A tyrosine on a strand of FlgD, a basal-body rod modification protein from Gammaproteobacteria, marks the site considered here, along with a second tyrosine and loops bearing methionine, asparagine and glutamate. The binder is a 118-residue nanobody, and both chains are numbered sequentially, without an antibody numbering scheme. All structures and outcomes are computed, and none has been confirmed by experiment.

Target sequence: MINLNALTGSGVTQQSEQKSAPGEIGQEDFLRLMVAQLRNQDPFSPMDSGEFLSQIAQLTTATGIQGLQQSFEQFTANIRADQALQAASLIGRTVVVESEVGYLTSDGSLTGMLQLPVRAGDVKVAIYAMNGELVQEIALGQLEPGEIDFEWDGKNAQGKAMPPGNYYMVASAVIDGQAWSVPTYVTAEVQSVALGKGGNAPRLSLAGLGEVDLTAVSKVR

Starting nanobody: QVQLQESGGGLVQPGGSLRLSCAASGSNPNMLIAGWYRQVPGKERELVATIVSGGFTDFADSARGRFTISRGNAKNTVYLQMNNLKPEDTAVYYCWSINSPTDPDMTWGQGTQVTVSS

Modelled complex:
């Protein structure tokens, strides 16, 4: 218990009931402690006023930091609860996520999307098997800026159907005579939501793609 | 133009761990897709693990749960952490990568021996 301004010296030891609002050791209490300290300073045991004030300032700062930490924790919890409600509303919906991996269904298709910021030539998507072998190239040609959907029919360059499962996508485009990598996006149905705690965002379980963070969703369809 | 150099192989007792490294060098050492194969003498190479530039990883069933694959910070290096090693994991381990969006050819390392025996 550190006393300042309004409460110092040999005077009354005042105890107020503890408040539930940390960081509320107010300026009134500080001033009261300081005044009491100044009025009751014993010439045989003078207190260093600078050291006393420094200790009170440190206590006030520490109390404020604790209050801020508690407010931040509550703010974070409220954000997570709101995120959980938003995530739960996605169950059964189709979302768009950035992914280098797409899932080829047993029905024989893999769909995805590109986002082109500028007009680009020689746009293509290379499809690789898990073992690193090139399976197919999807040539999209010259395209205007925007969202571009693409689909792979699940067949290799010889027309043979490939097994269902994960395939890697590498998209490229030519802009001003140079090849650039282009991010790929996929759509997937949300099957379930896992609620996160302790700083973790909710996670979505996507059909064929496993779990992703809610923050990885770029679009809901 | 990209060359891959593996390191970290050696002799280890069953239940032990090793960390393999693969460093890419050359004029364009992007590792868009990279991974590890292994080969037991007299057998075909088999896939162990794959990592893509965005961080997605995949594993063969024999490695899942025991091995992890990762990238070095801001470097063209891929690591394979192998835990709980078994005698069946004895093989030459090869790093591979796809290094350009316009060149589908895999680049291979020279291999590093891993031996698991008591």
């Amino acid at each position: 218990m550190i006393n300042l301004n309004a409460l110092t010296g040999s005077g009354v030891t005042q105890q107020s009931e503890q408040k539930s609002a940390p960081g509320e050791i107010g300026q009134e209490d500080f001033l009261r402690l300081m005044v009491a300290q100044l009025r009751n300073q014993d010439p045989f045991s003078p207190m260093d006023s600078g050291e006393f004030l420094s200790q009170i300032a440190q206590l006030t700062t520490a109390t404020g930091i604790q209050g801020l930490q508690q407010s931040f924790e509550q703010f974070t919890a409220n954000i997570r609860a709101d995120q959980a409600l938003q995530a739960a509303s996605l169950i059964g919906r189709t979302v768009v996520v950035e992914s280098e991996v797409g899932y080829l269904t047993s029905d024989g298709s893999l769909t995805g999307m590109l986002q082109l910021p500028v007009r680009a030539g020689d746009v293509k998507v290379a499809i690789y098997a898990m073992n690193g072998e090139l399976v197919q190239e999807i040539a999209l040609g010259q395209l205007e800026p925007g969202e571009i959907d693409f689909e792979w029919d699940g067949k290799n360059a010889q027309g043979k159907a490939m097994p269902p499962g994960n395939y890697y996508m590498v998209a490229s485009a030519v802009i001003d005579g140079q090849a650039w990598s282009v991010p790929t996006y996929v759509t997937a149905e949300v099957q379930s939501v896992a609620l996160g705690k302790g700083g973790n965002a909710p996670r979505l379980s996507l059909a064929g793609l496993g779990e992703v963070d809610l923050t990885a969703v770029s679009k809901v369809r | 133009q990209v060359q891959l150099q593996e390191s970290g192989g050696g002799l280890v007792q069953p239940g032990g761990s090793l960390r393999l490294s693969c460093a890419a060098s050359g004029s364009n050492p992007n590792m868009l897709i990279a991974g590890w194969y292994r080969q037991v003498p007299g057998k075909e190479r088999e896939l162990v693990a794959t990592i893509v530039s965005g961080g997605f990883t995949d594993f063969a069933d024999s490695a899942r749960g025991r091995f992890t694959i990762s990238r070095g910070n801001a470097k063209n290096t891929v690591y394979l952490q192998m835990n709980n090693l078994k005698p069946e994991d004895t093989a030459v381990y090869y790093c591979w990568s796809i290094n350009s969006p316009t060149d589908p050819d895999m680049t291979w390392g020279q291999g590093t021996q891993v031996t698991v025996s008591s």

At the start, the binder's CDR2 loop lies against target Glu100, Val101, Met130 and Tyr168. CDR1 and CDR3 meet target Tyr128, while framework and CDR3 residues hold the target loop from Met130 to Leu134. Every mutation is in the binder, and each variant is compared with its parent, the best design up to that point.

Is the variant with p.Thr102Tyr and p.Pro104Gly predicted to improve on the parent?

Prediction: No, it is a step backward. In CDR3, Tyr102 reaches much further than threonine, lying against target Lys124, Ser172 and Ala179 and hydrogen-bonding to the backbone of target Ala173 and Val174. Gly104, however, gives up nearly all of proline's contact with target Tyr128 and Leu134. That loss, with glycine's flexibility, may outweigh the gain.

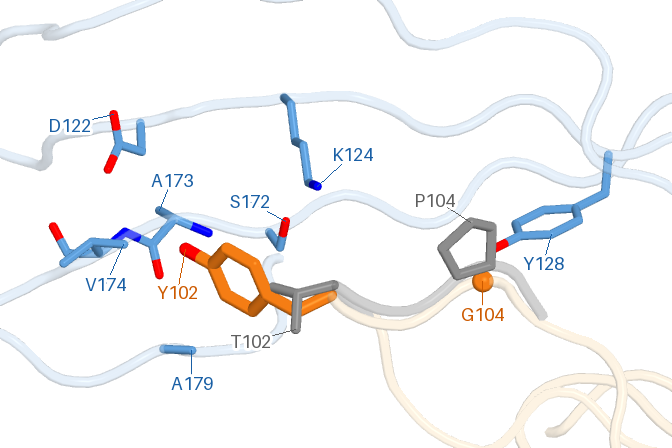
Mutations p.Thr102Tyr and p.Pro104Gly near target Lys124, Tyr128 and Val174, with old side chains gray, new ones orange and target residues blue. In every panel, a dashed line is a polar contact in that particular model; the text counts only contacts that most of the models share.

Is it correct to say that p.Val52Ala with p.Phe56Ile outperforms the parent in modelled binding?

Prediction: Incorrect; it underperforms by a wide margin. In the parent, both CDR2 residues rest on target Tyr168, with Val52 also meeting target Glu100 and Phe56 target Val101. Shrinking both plausibly removes too much packing, but the variant cannot be placed reliably, so its contacts are unknown.

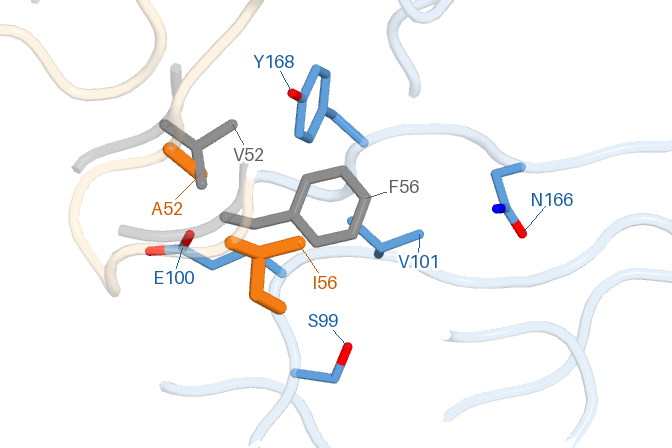
Mutations p.Val52Ala and p.Phe56Ile with target Glu100, Val101 and Tyr168.

Do p.Val52Ile and p.Phe56Asn sacrifice predicted binding strength?

Prediction: Yes, strength is sacrificed. Binder Ile52 keeps valine's partners, but the small, polar Asn56 retains only target Val101 and leaves Tyr168. A new hydrogen bond from binder Thr50 to that tyrosine apparently does not compensate.

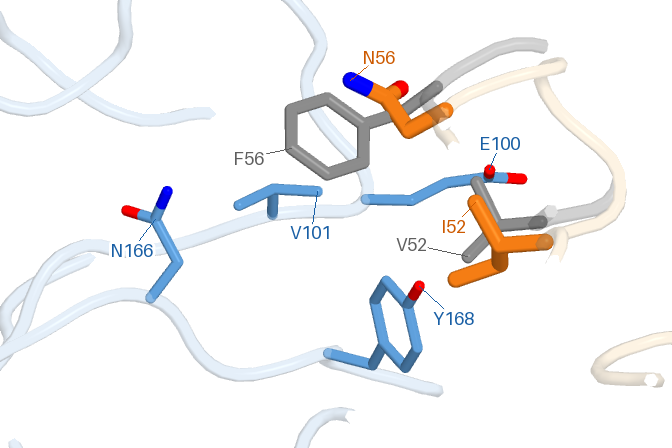
Mutations p.Val52Ile and p.Phe56Asn beside target Glu100, Val101 and Tyr168.

If we make p.Phe56Val and p.Ile98Leu, do we lose predicted affinity?

Prediction: Yes, it falls steeply, and no dependable binding arrangement emerges. The parent's Phe56 covers target Val101 and Tyr168, and its CDR3 Ile98 sits on target Tyr128. Packing at both target tyrosines may be disturbed at once.

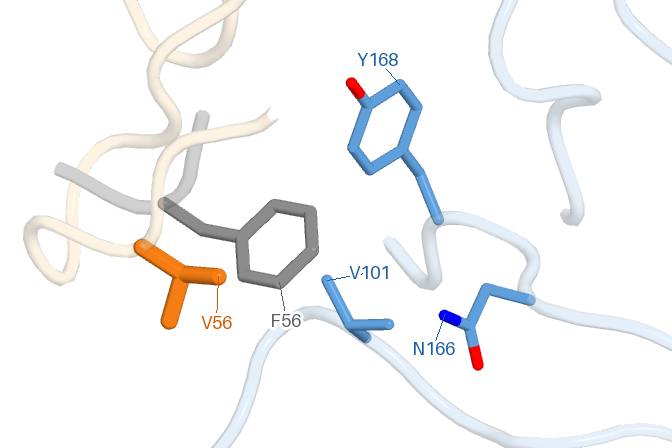
Mutation p.Phe56Val with target Val101, Asn166 and Tyr168.

What do p.Ser53Lys and p.Phe56Val do to the modelled interaction?

Prediction: Nothing notable; the interaction holds, and the parent stays. In CDR2, Lys53 only grazes target Glu100, where serine makes a hydrogen bond, and Val56 touches target Val101 alone. Binder Pro101 gains contact with target Ser172, but the contacts do not readily explain the tie. Since Val56 is tolerated here, Leu98 becomes the likelier culprit in the previous variant, unless Lys53 is compensating.

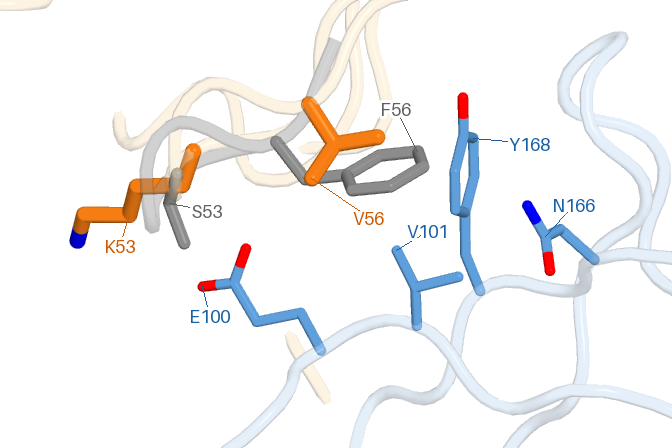
Mutations p.Ser53Lys and p.Phe56Val near target Glu100, Val101 and Tyr168.

Is the variant with p.Phe56Tyr and p.Met106Arg expected to be an improvement?

Prediction: Yes, and it becomes the parent. Binder Tyr56 keeps the ring's contacts with target Val101 and Tyr168 and adds a hydrogen bond to target Asn166. In CDR3, Arg106 lies on target Gly132 as methionine does, but also hydrogen-bonds to the backbone of target Asn131 and forms a salt bridge with target Glu133. Both add polar bonds without surrendering packing, so either could account for the gain.

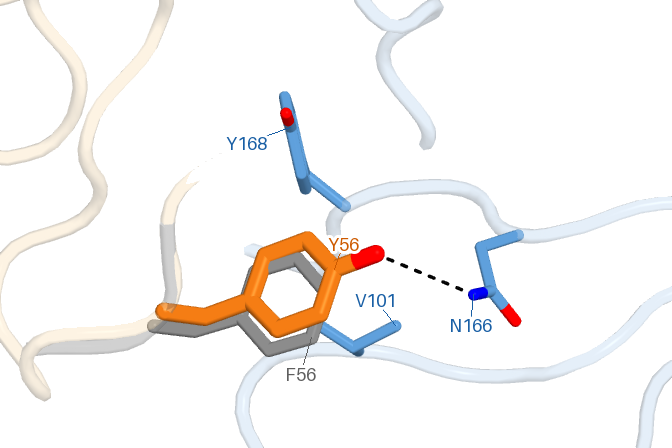
Mutation p.Phe56Tyr beside target Val101, Asn166 and Tyr168.

Is it correct that p.Thr50Tyr with p.Tyr56Leu beats the parent in computed binding?

Prediction: Incorrect; it does far worse and docks differently. In CDR2, Tyr50 touches target Val101 and Met130 but lacks threonine's hydrogen bond to the Met130 backbone. Binder Leu56 trades tyrosine's partners for target Leu209 and Gly210. A bulky ring at position 50 may not fit the parent's arrangement.

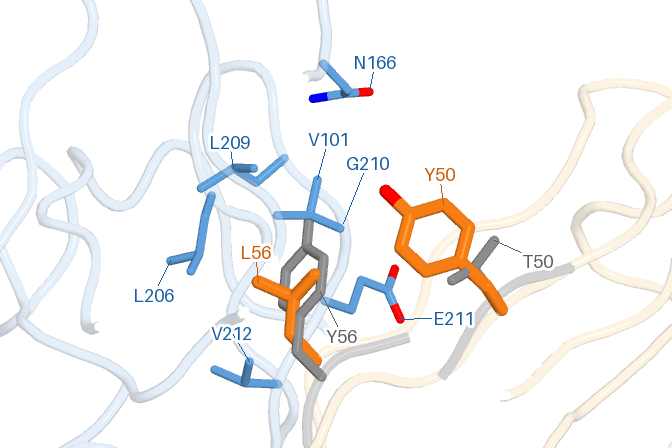
Mutations p.Thr50Tyr and p.Tyr56Leu, with the parent laid onto the variant's pose, near target Val101, Leu209 and Gly210.

Do p.Thr50Val and p.Pro104Val cost any modelled binding strength?

Prediction: Yes, a great deal. Binder Val50 resembles threonine in shape and touches target Met130 and Tyr168, but has no hydroxyl for the backbone hydrogen bond. Binder Val104 keeps proline's contacts with target Tyr128 and Leu134. The missing bond, a less rigid CDR3, or both could be responsible.

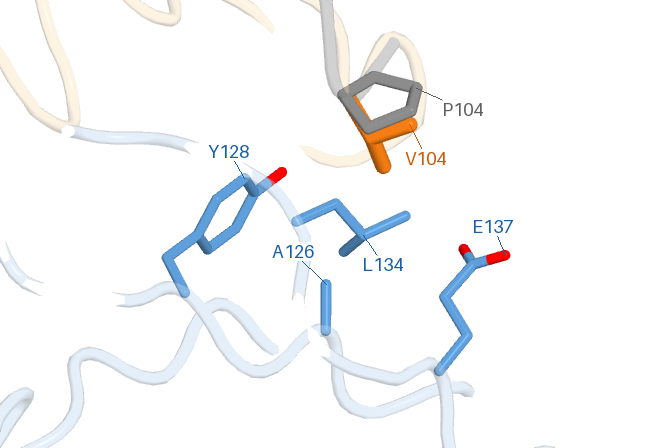
Mutation p.Pro104Val with target Tyr128 and Leu134.

If we make p.Ser53Lys and p.Tyr56Met, does computed affinity drop?

Prediction: Yes, it drops. Binder Lys53 again forfeits the hydrogen bond to target Glu100, while Met56 keeps target Val101 but loses target Tyr168 and Asn166. Because Lys53 is tolerated in an earlier variant, the loss of tyrosine's ring and hydroxyl seems the likelier cause.

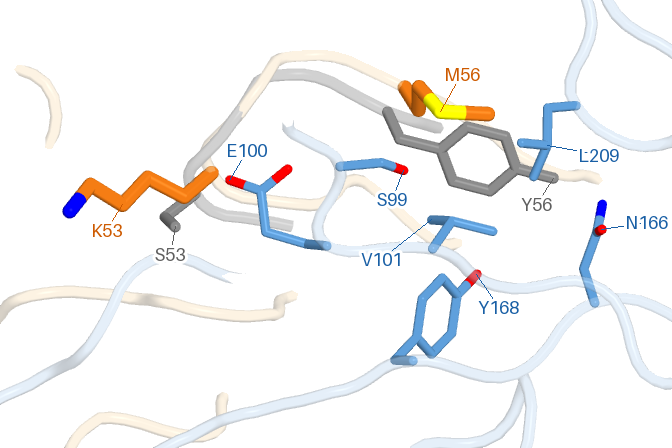
Mutations p.Ser53Lys and p.Tyr56Met near target Glu100, Val101, Asn166 and Tyr168.

What do p.Gly54Ile and p.Tyr56Val do to the predicted interaction?

Prediction: They loosen it greatly. The backbone of CDR2 Gly54 hydrogen-bonds to target Glu100, whereas Ile54 leans on target Ser99, and binder Val52 also parts from that glutamate. Binder Val56 retains only target Val101. CDR2 thus appears to lose its hold at two points.

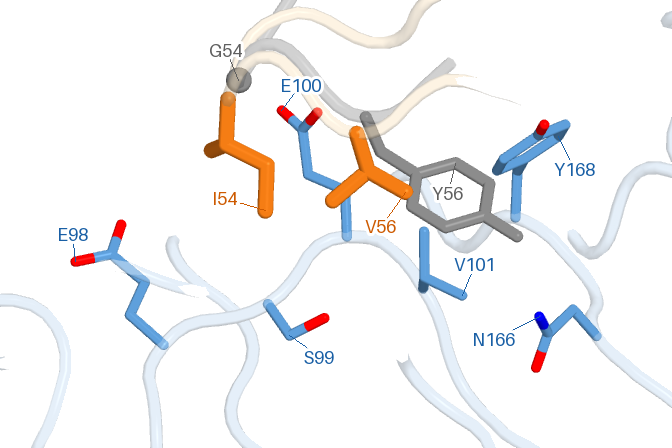
Mutations p.Gly54Ile and p.Tyr56Val beside target Ser99, Glu100 and Val101.

Is the variant with p.Val52Lys and p.Ile98Tyr predicted to improve on the parent?

Prediction: No, it is a long step backward, with no trustworthy model of the complex. The parent's Val52 rests against target Glu100 and Tyr168, and its Ile98 against target Tyr128. A long charged chain and a large ring may fit poorly in place of these compact, branched residues.

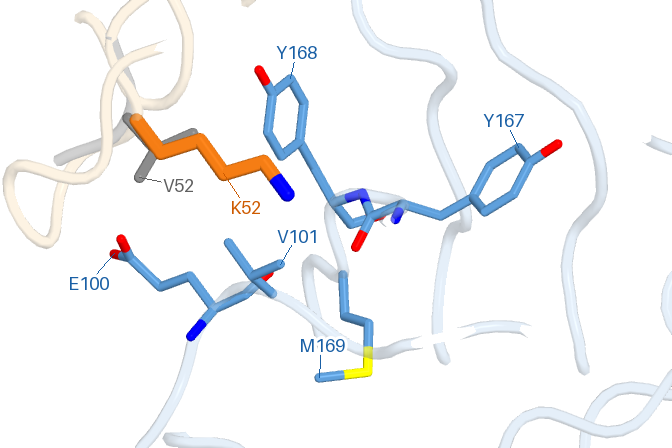
Mutation p.Val52Lys, with the variant laid onto the parent's pose, near target Glu100, Val101 and Tyr168.

Is it correct to expect p.Gly54Arg with p.Pro104Met to outperform the parent?

Prediction: Incorrect; it underperforms. Binder Arg54 preserves the backbone hydrogen bond to target Glu100 and adds a salt bridge with target Glu98. Binder Met104 keeps target Leu134 but loses target Tyr128. That lost packing, or altered loop shapes without glycine and proline, may cost more than the charge pair returns.

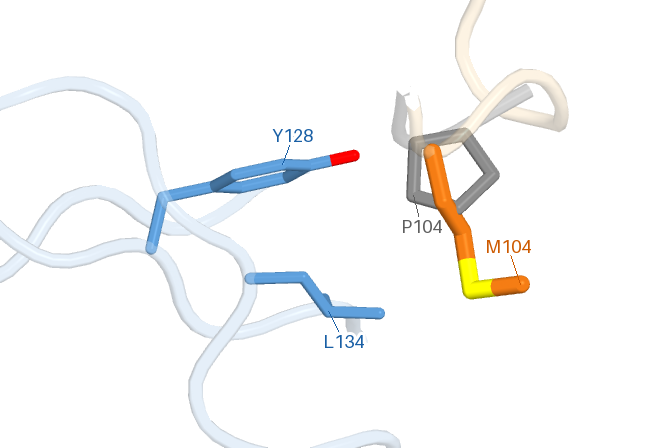
Mutation p.Pro104Met with target Tyr128 and Leu134.

Do p.Thr50Met and p.Trp96Tyr sacrifice computed binding strength?

Prediction: Yes, strength declines. Binder Met50 touches target Met130 and Tyr168 without threonine's hydrogen bond to the Met130 backbone. In CDR3, Tyr96 bonds to that backbone instead and keeps tryptophan's partners, target Asn131 and Gly132. Binder Ile33 leaves target Tyr168, yet other hydrogen bonds appear, so the contacts give no clear explanation.

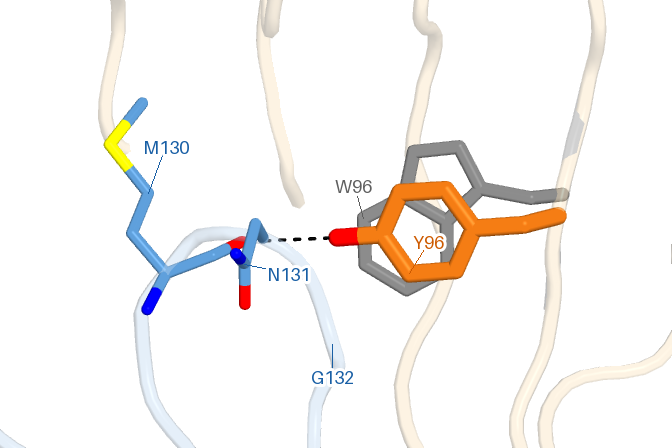
Mutation p.Trp96Tyr beside target Met130, Asn131 and Gly132.

If we make p.Ile33Tyr and p.Pro104Ala, do we lose modelled affinity?

Prediction: Yes, it falls sharply. Both positions keep their partners: target Tyr128 and Tyr168 for CDR1 Tyr33, and target Tyr128 and Leu134 for CDR3 Ala104. Nearby, binder Leu47 loses target Met130 and binder Thr50 loses target Tyr168. The larger ring may push its neighbors off the surface, or alanine may slacken CDR3.

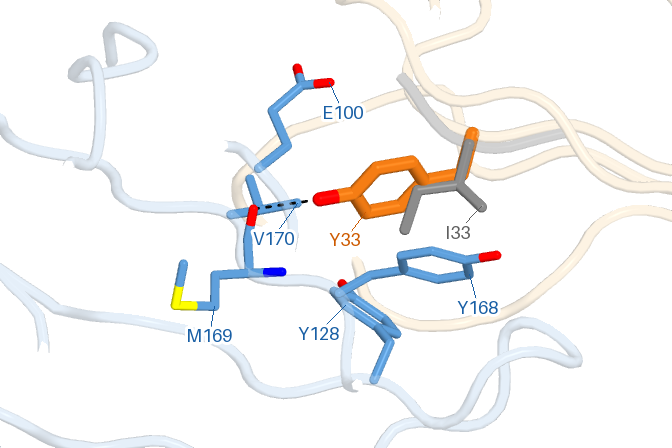
Mutation p.Ile33Tyr near target Tyr128, Tyr168 and Val170.

Do p.Leu32Ile and p.Trp96His make the predicted association less stable?

Prediction: Yes, much less stable. In CDR1, Leu32 only brushes target Val170 and Ser181, while Ile32 settles against target Tyr168. Binder His96, however, scarcely reaches target Asn131 and Gly132, which tryptophan covers. Its smaller ring is the more evident liability, though the two mutations are not tested apart.

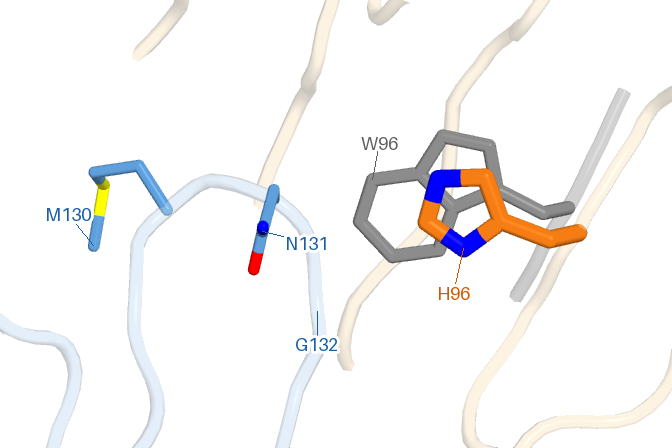
Mutation p.Trp96His with target Met130, Asn131 and Gly132.

What do p.Tyr56Gly and p.Arg106Ala do to the computed interaction?

Prediction: They loosen it severely, leaving the binder's placement uncertain. Glycine removes the side chain that engages target Val101, Asn166 and Tyr168, and alanine cannot form arginine's salt bridge with target Glu133. Stripping contacts from both CDR2 and CDR3 probably explains the large decline.

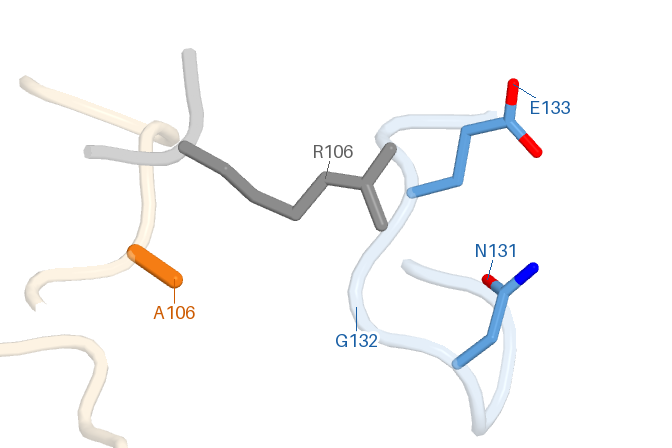
Mutation p.Arg106Ala beside target Asn131, Gly132 and Glu133.

Is the variant with p.Ser53Arg and p.Asp58Tyr predicted to improve on the parent?

Prediction: Yes, it is an improvement and becomes the parent. In CDR2, Tyr58 meets target Met130 as aspartate does, and an aromatic ring plausibly suits that nonpolar side chain better than a carboxylate. Binder Arg53 merely skims target Glu100, losing serine's hydrogen bond. Elsewhere, binder Thr50 gains a hydrogen bond to target Tyr168, and binder Tyr37 one to the backbone of target Asn131. Neither mutation can be credited alone.

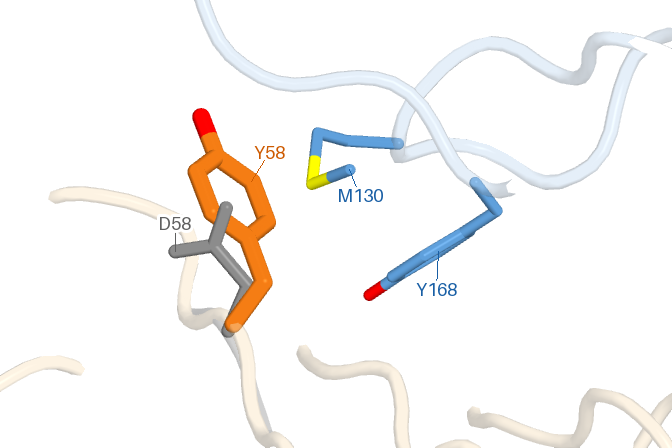
Mutation p.Asp58Tyr with target Met130 and Tyr168.

Is it correct to say that p.Ile33Met with p.Arg106Gln outperforms the parent in modelled binding?

Prediction: Incorrect; performance is on par, and the parent stays. Binder Gln106 keeps arginine's contacts with target Asn131 and Gly132 but lacks the salt bridge. Binder Met33 stays on both target tyrosines and exchanges target Val170 for Met130 and Gly132. Either the salt bridge matters little or the new packing offsets its loss.

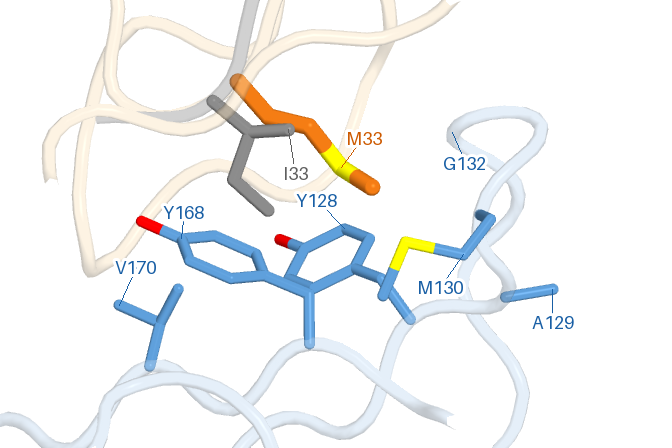
Mutation p.Ile33Met near target Tyr128, Met130, Gly132 and Tyr168.

The best design overall carries p.Ser53Arg, p.Phe56Tyr, p.Asp58Tyr and p.Met106Arg. It is predicted to bind far better than the starting nanobody, and its interface is modelled with confidence.

Final nanobody: QVQLQESGGGLVQPGGSLRLSCAASGSNPNMLIAGWYRQVPGKERELVATIVRGGYTYFADSARGRFTISRGNAKNTVYLQMNNLKPEDTAVYYCWSINSPTDPDRTWGQGTQVTVSS

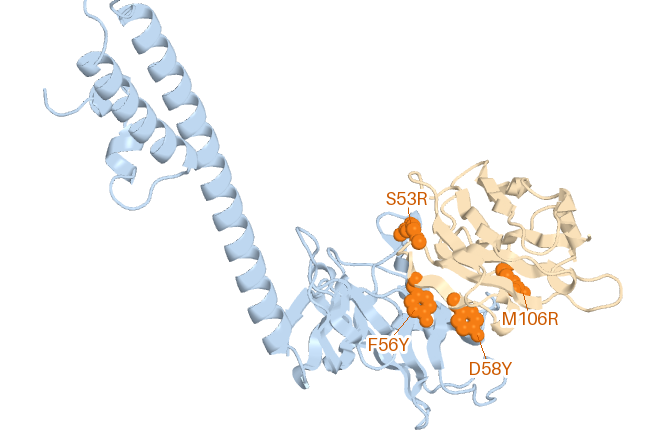
The whole final complex, with the target pale blue, the binder pale orange and side chains that differ from the start as orange spheres.

The predictions favor a binder that covers target Tyr128 and Tyr168 with compact nonpolar side chains, here Ile33, Val52, Ile98 and Pro104. In CDR2, they favor a small hydroxyl-bearing residue at 50, glycine at 54 beside target Glu100, tyrosine at 56 to combine packing with a bond to target Asn166, and an aromatic ring at 58 against target Met130. Binder position 53 can accept a long basic side chain. The target loop from Asn131 to Glu133 appears best served by binder Tyr37, a broad ring at 96 and a long hydrogen-bond donor at 106.

Because mutations come in pairs, these preferences remain inferences. The predictions disfavor replacing binder Thr50, Val52, Gly54, Trp96, Ile98 or Pro104, putting a bulky ring at 33, or trading Tyr56 for a nonaromatic residue. They lean toward adding polar bonds while keeping the packing on both target tyrosines intact.